# Antibody Fv variants against a Dyadobacter DUF5640 domain-containing protein

The target is a DUF5640 domain-containing protein from Dyadobacter: MKVKYLLTMILALTIFAVAAKDLKTANDLIGTWKYTVSNVPPEYETGVMTFEEKDNKTTGYLGQQERMEMKELTVDQGKVTFKLDFQGGILTVTMTQDGDKLSGTIVSQDGEFPITAVKEPAK

The starting Fv, numbered sequentially along each chain: VH: QLQLQESGPGLVKPSETLTLTCTVSGGSKKFIFPLDVWIRQPPGKGLEWIGHILPNGKAYYNPSLKSRVTVSVDTSKNQFSLKLNSVAATDTALYYCARYGYRGYEVGISIWGQGTLVTVSS VL: QSALTQPASVSGSPGQSITISCTGTSSDIGYDDYVSWYQQHPGKAPELMIYKVSKRRSGVSDRFSGSKSGNTASLTISGLQAEDEADYYCSSYARGNRYVFGGGTKLTVL

Predicted structure:
């Protein structure tokens, strides 16, 4: 058997493995994300949000132990938009997904706040 | 617009407990990301942070006062309180309640009460 | 004793610029960029002037500016006016969710 064909097969398998991993990372909103909010007191700066699939529908939650469900969640081609009833006010969150990163803005009655998030490893 | 007003005794005896209440009124009564703060200023001296509290009741304290101080919140009454145990003459000060954060972007102590003088004397 | 060190007093003439320093440990002021400056006139509560090192509160004159390098923050007041005569406090949101103040600086306008 010629060495040329073996090297070709090894390269092809490597390309498939990389492509498959990149596609999963780029398209997978489902999971747990650690967010950071700018221009807020340090006690509010970081937290967790989770996206789950229920009945072929994406649902989202803010927090861990006492989770708050996201309202009016829409996910369209990496654009993620939802509302929260947070501490007596309505927050509107709009983010864009780029792989394992989310970035966007929280709009509130007090102004706009930058938000970013990074996806937590599955395990 | 948003206003904070301290209330409580002006005179407390040594070894007793000082309790102060801050009432929040006016304007928009809730901010999205508030911290409620207690600060004091002994006569002729500088500002000293006592502690602060979140709406969920989690509090943080100045380590030098931690063994004697409790801060609490009553969101149904728009109030938060300071309790300082075993007071001494060195606890004589002007006591301020205050709020960290205002209009969303200001990450500093942006709203202050007028202050209430507390004298510790026999 | 204050966690942040400020000069006890500073003076300047109308129209001049002055700078007030504020120095602490890395844990007290070098940890992050939540440094603020407060102005206090006699008999009044302190007022927030500068937050996040260099951001002016709405309504604060652009004569007031803030900066920080390493563990030292600075408040600069340009074009001094009589109304600037007050006590000035720096503060920092320190490591461990502690809030710390400087000892205060009395500014005199001569």
């Amino acid at each position: 058997m010629k060495v040329k064909y073996l090297l070709t097969m090894i390269l092809a398998l490597t390309i498939f493995a990389v492509a498959a991993k990149d596609l999963k990372t780029a398209n997978d909103l489902i999971g747990t994300w650690k967010y950071t909010v700018s221009n807020v007191p340090p006690e509010y700066e970081t937290g967790v949000m989770t996206f789950e699939e229920k009945d072929n529908k994406t649902t989202g939650y803010l927090g861990q132990q006492e989770r708050m469900e996201m309202k009016e969640l829409t996910v369209d081609q990496g654009k993620v938009t939802f509302k929260l009833d947070f501490q007596g006010g309505i927050l509107t969150v709009t983010m864009t997904q780029d792989g394992d990163k989310l970035s966007g803005t929280i709009v509130s009655q007090d102004g706009e706040f930058p938000i970013t998030a990074v996806k937590e490893p599955a395990k | 617009q948003l206003q904070l007003q301290e209330s409580g005794p002006g005179l407390v005896k040594p070894s007793e407990t000082l309790t102060l209440t801050c009432t929040v009124s006016g304007g928009s009564k809730k901010f999205i990301f508030p911290l409620d703060v207690w600060i004091r200023q002994p006569p002729g001296k500088g500002l000293e942070w006592i502690g602060h509290i979140l709406p969920n009741g989690k509090a943080y304290y100045n380590p030098s006062l931690k063994s004697r101080v409790t801060v609490s919140v009553d969101t149904s009454k728009n109030q938060f309180s300071l309790k300082l145990n075993s007071v001494a003459a060195t606890d004589t000060a002007l006591y301020y309640c205050a709020r960290y954060g205002y209009r969303g972007y200001e990450v500093g102590i942006s709203i202050w009460g007028q202050g209430t003088l507390v004298t510790v004397s026999s | 004793q204050s966690a942040l060190t400020q000069p006890a007093s500073v003076s300047g003439s109308p129209g001049q610029s002055i700078t007030i320093s504020c120095t602490g440990t890395s844990s007290d002021i070098g940890y992050d960029d939540y440094v603020s400056w407060y102005q206090q006139h006699p008999g009044k509560a302190p007022e927030l002037m500068i937050y996040k090192v260099s951001k002016r509160r709405s309504g604060v004159s652009d004569r007031f500016s803030g900066s920080k390098s390493g563990n030292t923050a600075s408040l600069t007041i340009s074009g001094l006016q009589a109304e600037d005569e007050a006590d000035y406090y720096c503060s920092s949101y320190a490591r461990g969710n502690r809030y710390v103040f400087g000892g205060g600086t009395k500014l005199t306008v001569l």

All structures and binding outcomes here are computed predictions, not measurements.

1. The variant combines heavy-chain Phe31His and Leu54Tyr. Phe31 grazes target Gln87 and Asp110, while Leu54 rests against target Glu43. What the pair does to predicted binding is weaken it greatly, so the starting design remains the baseline. No reliable bound structure emerges. A tyrosine ring may be too bulky for the leucine's place, but the two effects cannot be separated.

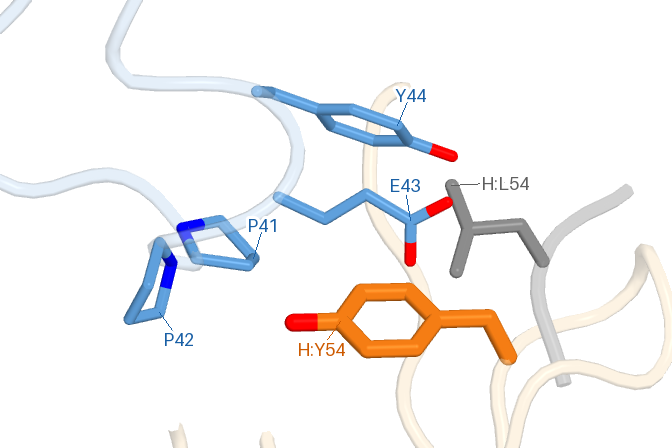
Heavy-chain Leu54Tyr beside target Pro41 to Tyr44, with the old side chain gray, the new one orange and target residues blue. These views use one predicted model apiece and draw its polar contacts as dashes; only those that persist from model to model count as bonds in the text.

2. Heavy-chain Val107Asn comes with light-chain Asp32Ser. Val107, in CDR-H3, lies against target Asn39 and Val40; Asp32 has no lasting target contact. The predicted outcome for target engagement is an improvement, and both changes enter the baseline. Asn107 only brushes target Asn39, Val40 and Pro41, and Ser32 finds no steady partner, so the contacts do not explain the gain.

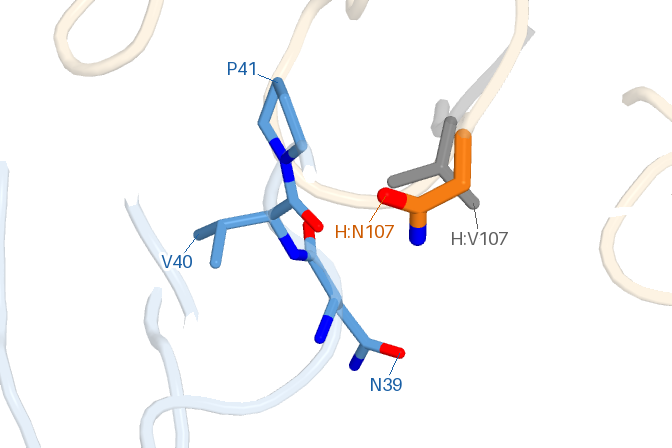
Heavy-chain Val107Asn with target Asn39, Val40 and Pro41.

3. Heavy-chain Leu54Thr alters a CDR-H2 residue that sits against target Glu43 and Tyr44. The change is expected to render the binder less potent at binding than the baseline, and is dropped. The complex cannot be modelled with confidence. Threonine is shorter and more polar, and probably cannot cover the surface that leucine reaches.

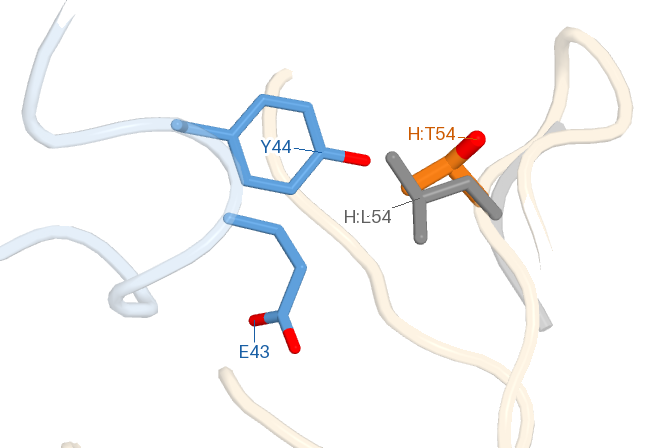
Heavy-chain Leu54Thr with target Glu43 and Tyr44.

4. Heavy-chain Lys29Ile is paired with heavy-chain Tyr100Phe. Lys29 skims target Gln109, and Tyr100 leans on target Pro41. Introduced into this binder, the pair is about neutral for predicted binding, and the baseline stands. Ile29 has no steady target contact, while Phe100 meets target Pro41 and Pro42. The ring at position 100 therefore seems more important than its hydroxyl, as suits contact with proline.

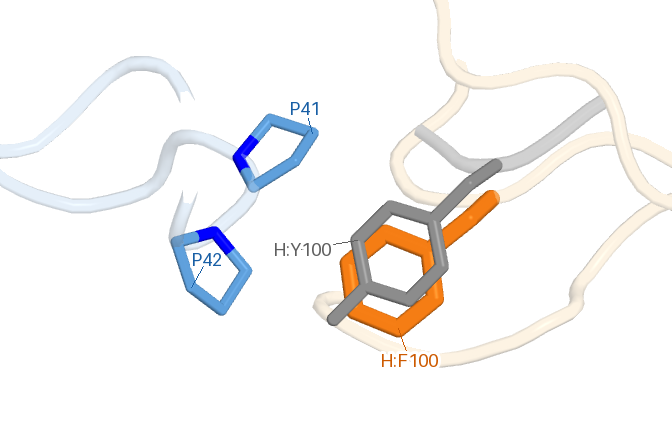
Heavy-chain Tyr100Phe with target Pro41 and Pro42.

5. Heavy-chain Lys30Arg and Pro34Gln both fall in CDR-H1. Lys30 contacts target Gly88, and the Pro34 backbone hydrogen-bonds to target Tyr44. Relative to the baseline, computed binding improves greatly, and both changes are kept. Arg30 lightly touches target Gln87, Gln109 and Asp110, and Gln34 preserves the backbone bond. Heavy-chain Phe31 now settles against target Asp110, and light-chain Tyr99 against target Glu43. Removing proline's backbone constraint may let the loop seat better, though neither change can be credited alone.

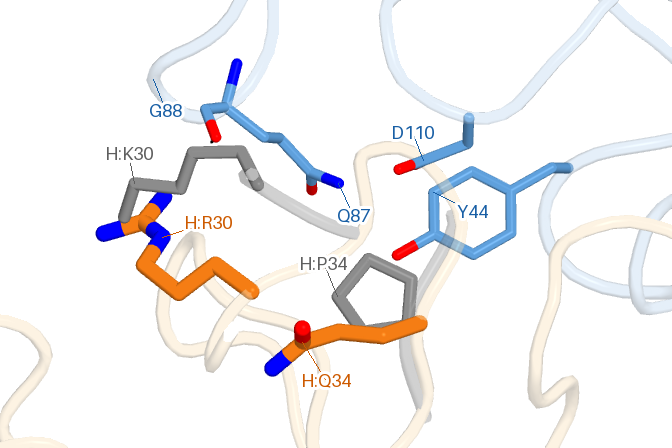
Heavy-chain Lys30Arg and Pro34Gln with target Tyr44, Gln87, Gly88 and Asp110.

6. Heavy-chain Leu35Phe changes a CDR-H1 residue nestled against target Pro41, Glu43 and Tyr44. The predicted binding outlook is strongly negative, so leucine stays. The variant has no trustworthy bound arrangement. Both side chains are hydrophobic, which points to shape: a rigid ring probably does not fit where the smaller leucine does.

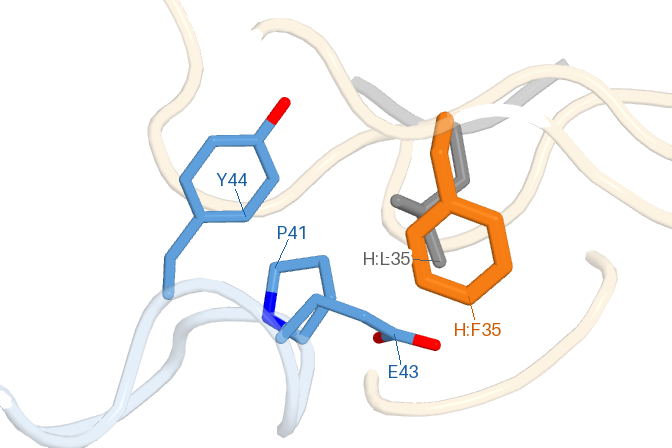
Heavy-chain Leu35Phe, overlaid on the baseline pose, with target Pro41, Glu43 and Tyr44.

7. The variant carries heavy-chain Pro55Tyr and Tyr105Arg. Pro55 rests on target Gln87; Tyr105 contacts target Asn39 and hydrogen-bonds to the backbone of target Glu112. What these changes do to modelled binding is weaken it, and neither is kept. Tyr55 retains the Gln87 contact and adds hydrogen bonds with target Tyr44 and the Gln87 backbone, but Arg105 merely grazes Asn39. Heavy-chain Ile32 and Leu35 lose contact with target Gln109 and Tyr44, respectively, and light-chain Tyr34 loses its bond to target Val40. These scattered losses may outweigh the local gains.

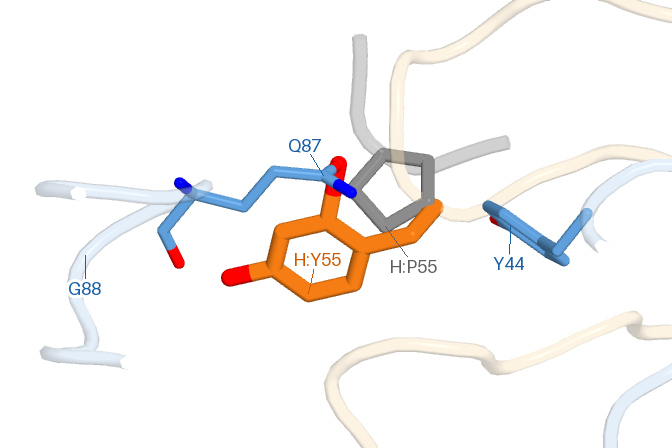
Heavy-chain Pro55Tyr with target Tyr44, Gln87 and Gly88.

8. Heavy-chain Tyr105Glu accompanies light-chain Tyr99Ile. Tyr105 engages target Asn39 and Glu112, while Tyr99, in CDR-L3, touches and hydrogen-bonds to target Glu43. The computed outcome for target engagement is a large loss, leaving the baseline unchanged. No dependable structure shows why. Glutamate might be repelled near target Glu112, and isoleucine might fill the aromatic ring's space poorly.

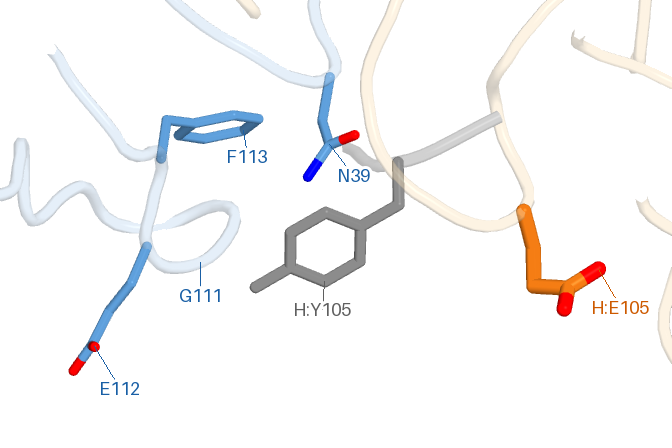
Heavy-chain Tyr105Glu, overlaid on the baseline pose, with target Asn39, Gly111, Glu112 and Phe113.

9. Heavy-chain Asn107Lys replaces a residue in faint contact with target Asn39 to Pro42. The change is predicted to make the binder more potent at binding, and joins the baseline. Lys107 has no steady target contact, but neighbouring heavy-chain Glu106 gains a backbone-to-backbone hydrogen bond with target Asn39 and lies against target Val40. Light-chain Tyr34 loses its bond to the Val40 backbone. The benefit seems indirect, perhaps arising from a shift in CDR-H3.

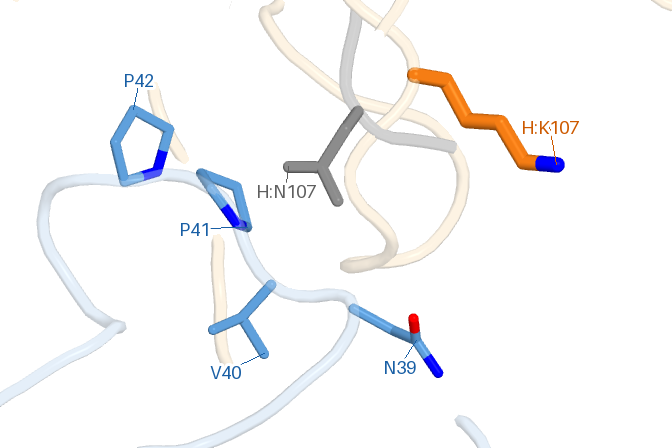
Heavy-chain Asn107Lys with target Asn39 to Pro42.

10. Heavy-chain Phe31Thr comes with light-chain Tyr34Leu. Phe31 contacts target Asp110; Tyr34, in CDR-L1, lies against target Pro42 and Glu45 and hydrogen-bonds to the latter. In this binder, the pair is a major setback for predicted binding and is discarded. Thr31 still reaches Asp110, but Leu34 keeps only Pro42. Heavy-chain Tyr105 and Glu106 lose their bonds to the target backbone, although heavy-chain Lys107 gains a salt bridge to Glu45. Leucine's lack of a ring and hydroxyl plausibly contributes to the loss.

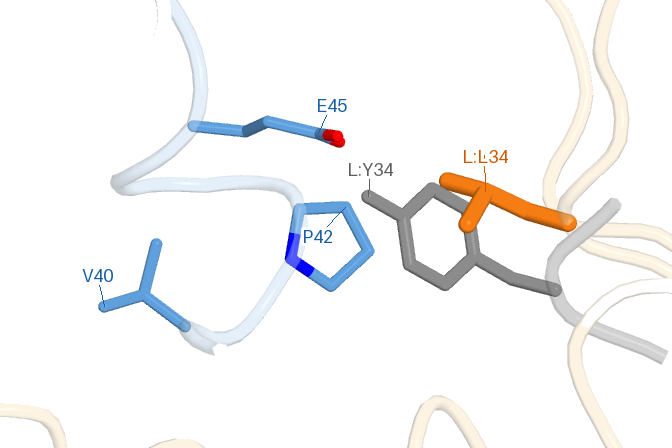
Light-chain Tyr34Leu with target Val40, Pro42 and Glu45.

11. Heavy-chain Leu54Phe and Pro55Gln alter neighbours that contact target Tyr44 and Gln87, respectively. Relative to the baseline, predicted binding deteriorates sharply, and neither change is adopted. The binder's placement becomes uncertain. Phenylalanine may crowd the site, or losing proline may loosen CDR-H2.

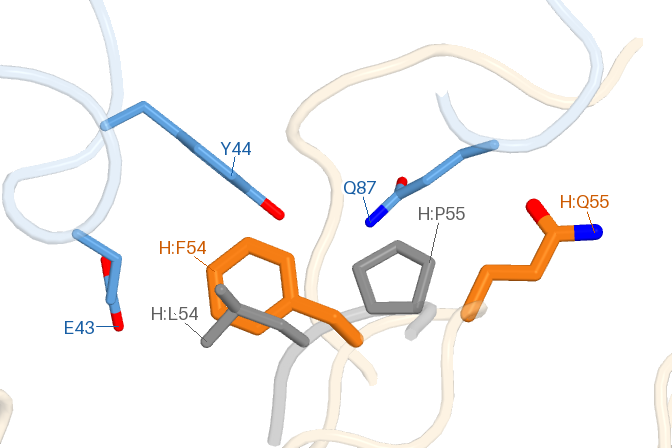
Heavy-chain Leu54Phe and Pro55Gln with target Glu43, Tyr44 and Gln87.

12. Heavy-chain Leu54Val is combined with light-chain Tyr93Phe. Leu54 meets target Tyr44, and Tyr93 rests on target Pro42. The computed binding outlook is strongly negative, so the baseline holds. There is no reliable complex to inspect. Valine, like threonine, may be too short at position 54, and Phe93 lacks the hydroxyl that could bond to target Glu43.

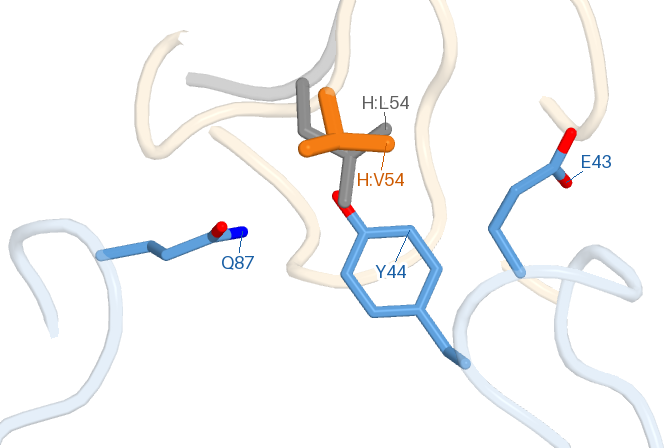
Heavy-chain Leu54Val, overlaid on the baseline pose, with target Glu43, Tyr44 and Gln87.

13. Heavy-chain Asn56Thr accompanies light-chain Tyr34Met. Asn56 brushes target Gln87, while Tyr34 engages target Pro42 and Glu45. What the pair does to predicted binding is weaken it greatly, and it is set aside. Thr56 behaves much like asparagine, whereas Met34 keeps Pro42 but loses Glu45. Heavy-chain Glu106 also loses its bond to target Asn39. The resemblance to Tyr34Leu suggests that hydrophobic contact alone cannot replace this tyrosine, although neither variant isolates it.

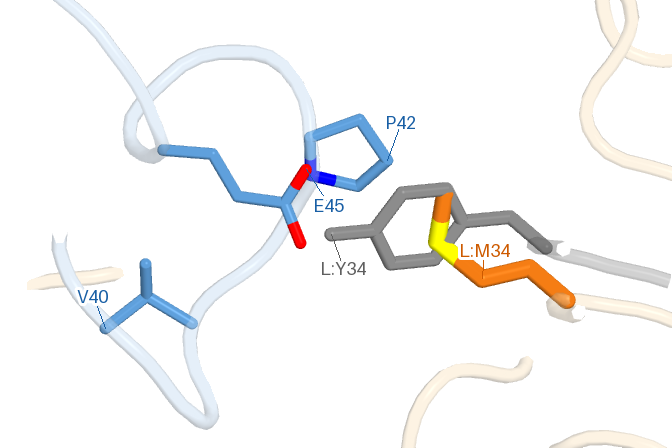
Light-chain Tyr34Met with target Val40, Pro42 and Glu45.

14. Heavy-chain His52Arg and light-chain Tyr99His replace residues that both touch and hydrogen-bond to target Glu43. The modelled outcome for target engagement is a large loss, and the baseline is retained. Arg52 forms a salt bridge with Glu43, but His99 has no steady target contact, and heavy-chain Tyr100 leaves target Pro42. The long arginine may disturb the fit, or the smaller ring at position 99 may leave a gap.

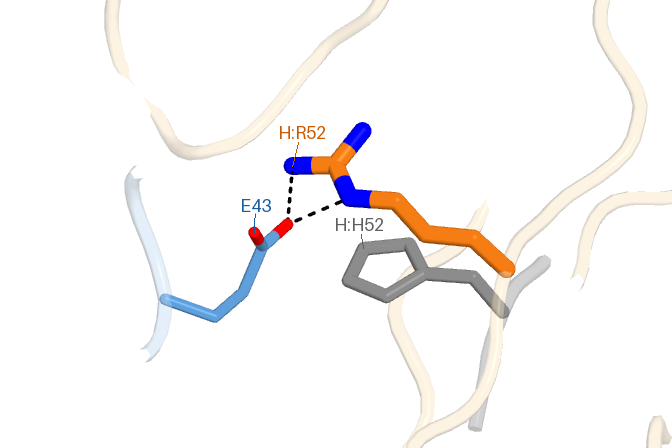
Heavy-chain His52Arg with target Glu43.

15. Heavy-chain Tyr105Lys is paired with light-chain Tyr99Trp. Tyr105 contacts target Asn39 and Phe113 and bonds to the backbone of target Glu112; Tyr99 bonds to target Glu43. The pair is expected to render the binder more potent at binding, and becomes the baseline. Lys105 has no lasting target contact, while Trp99 lies against target Pro42. Heavy-chain Ile32, Phe33 and Tyr60 gain contacts with target Asp110, Pro41 and Glu43, respectively, as heavy-chain Glu106 releases target Asn39 and Val40. Tryptophan's broad ring may suit the proline, but the credit belongs to the pair.

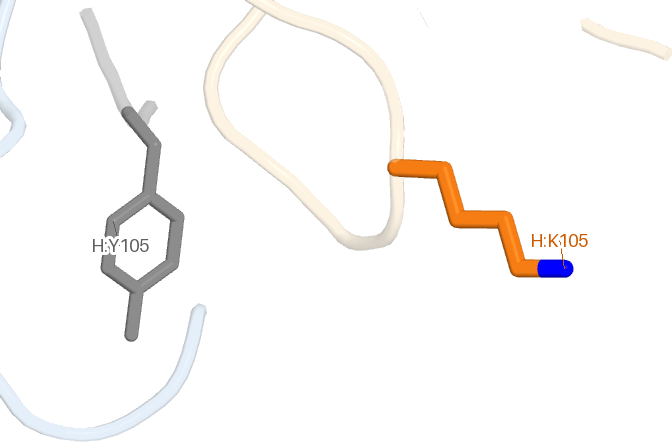
Heavy-chain Tyr105Lys, with the earlier binder overlaid on the new pose and no target residue near enough to draw.

The best design overall is variant 15, with a confidently modelled interface and far better predicted binding than the start. It carries heavy-chain Lys30Arg, Pro34Gln, Tyr105Lys and Val107Lys (by way of asparagine), plus light-chain Asp32Ser and Tyr99Trp.

Its sequence: VH: QLQLQESGPGLVKPSETLTLTCTVSGGSKRFIFQLDVWIRQPPGKGLEWIGHILPNGKAYYNPSLKSRVTVSVDTSKNQFSLKLNSVAATDTALYYCARYGYRGKEKGISIWGQGTLVTVSS VL: QSALTQPASVSGSPGQSITISCTGTSSDIGYSDYVSWYQQHPGKAPELMIYKVSKRRSGVSDRFSGSKSGNTASLTISGLQAEDEADYYCSSYARGNRWVFGGGTKLTVL

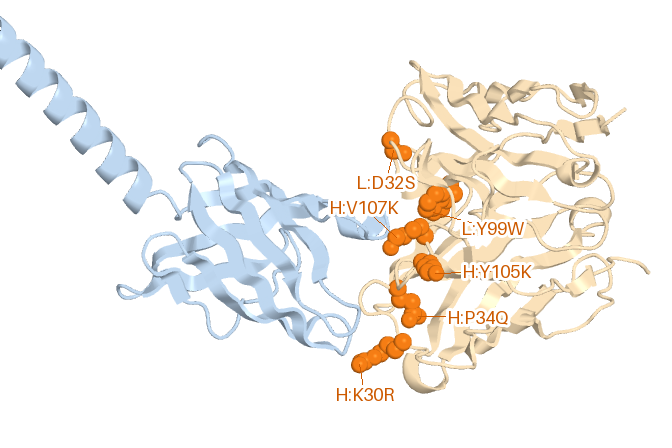
The whole final complex, with the target pale blue, the binder pale orange and side chains that differ from the start as orange spheres.

The predictions favor a binder that surrounds target Pro41 to Glu45 with aromatic rings and hydrogen-bond donors. Heavy-chain Tyr100 and Tyr102 and light-chain Tyr34, Tyr93 and Trp99 cover the two prolines, with Tyr34 also reaching Glu45. Heavy-chain His52 and light-chain Tyr93 and Asn97 hydrogen-bond to target Glu43, while heavy-chain Leu35 and Leu54 supply medium-sized hydrophobic side chains beside it.

Nearby, hydrophobic heavy-chain Ile32 and Phe33 together cover target Phe86, Leu91 and Phe113. Heavy-chain Pro55 meets target Gln87, and heavy-chain Arg103 pairs its charge with target Asp110. The predictions also favor heavy-chain Arg30 with Gln34, lysine at heavy-chain 107, and lysine at heavy-chain 105 alongside light-chain Trp99, though neither lysine holds the target directly.

They disfavor phenylalanine at heavy-chain 35 and threonine at heavy-chain 54. With less certainty, because the changes come in pairs, they argue against valine or aromatic rings at heavy-chain 54, nonaromatic replacements for light-chain Tyr34, and smaller residues at light-chain 99. A new hydrogen bond or salt bridge is no assurance of better predicted binding when surrounding contacts are lost.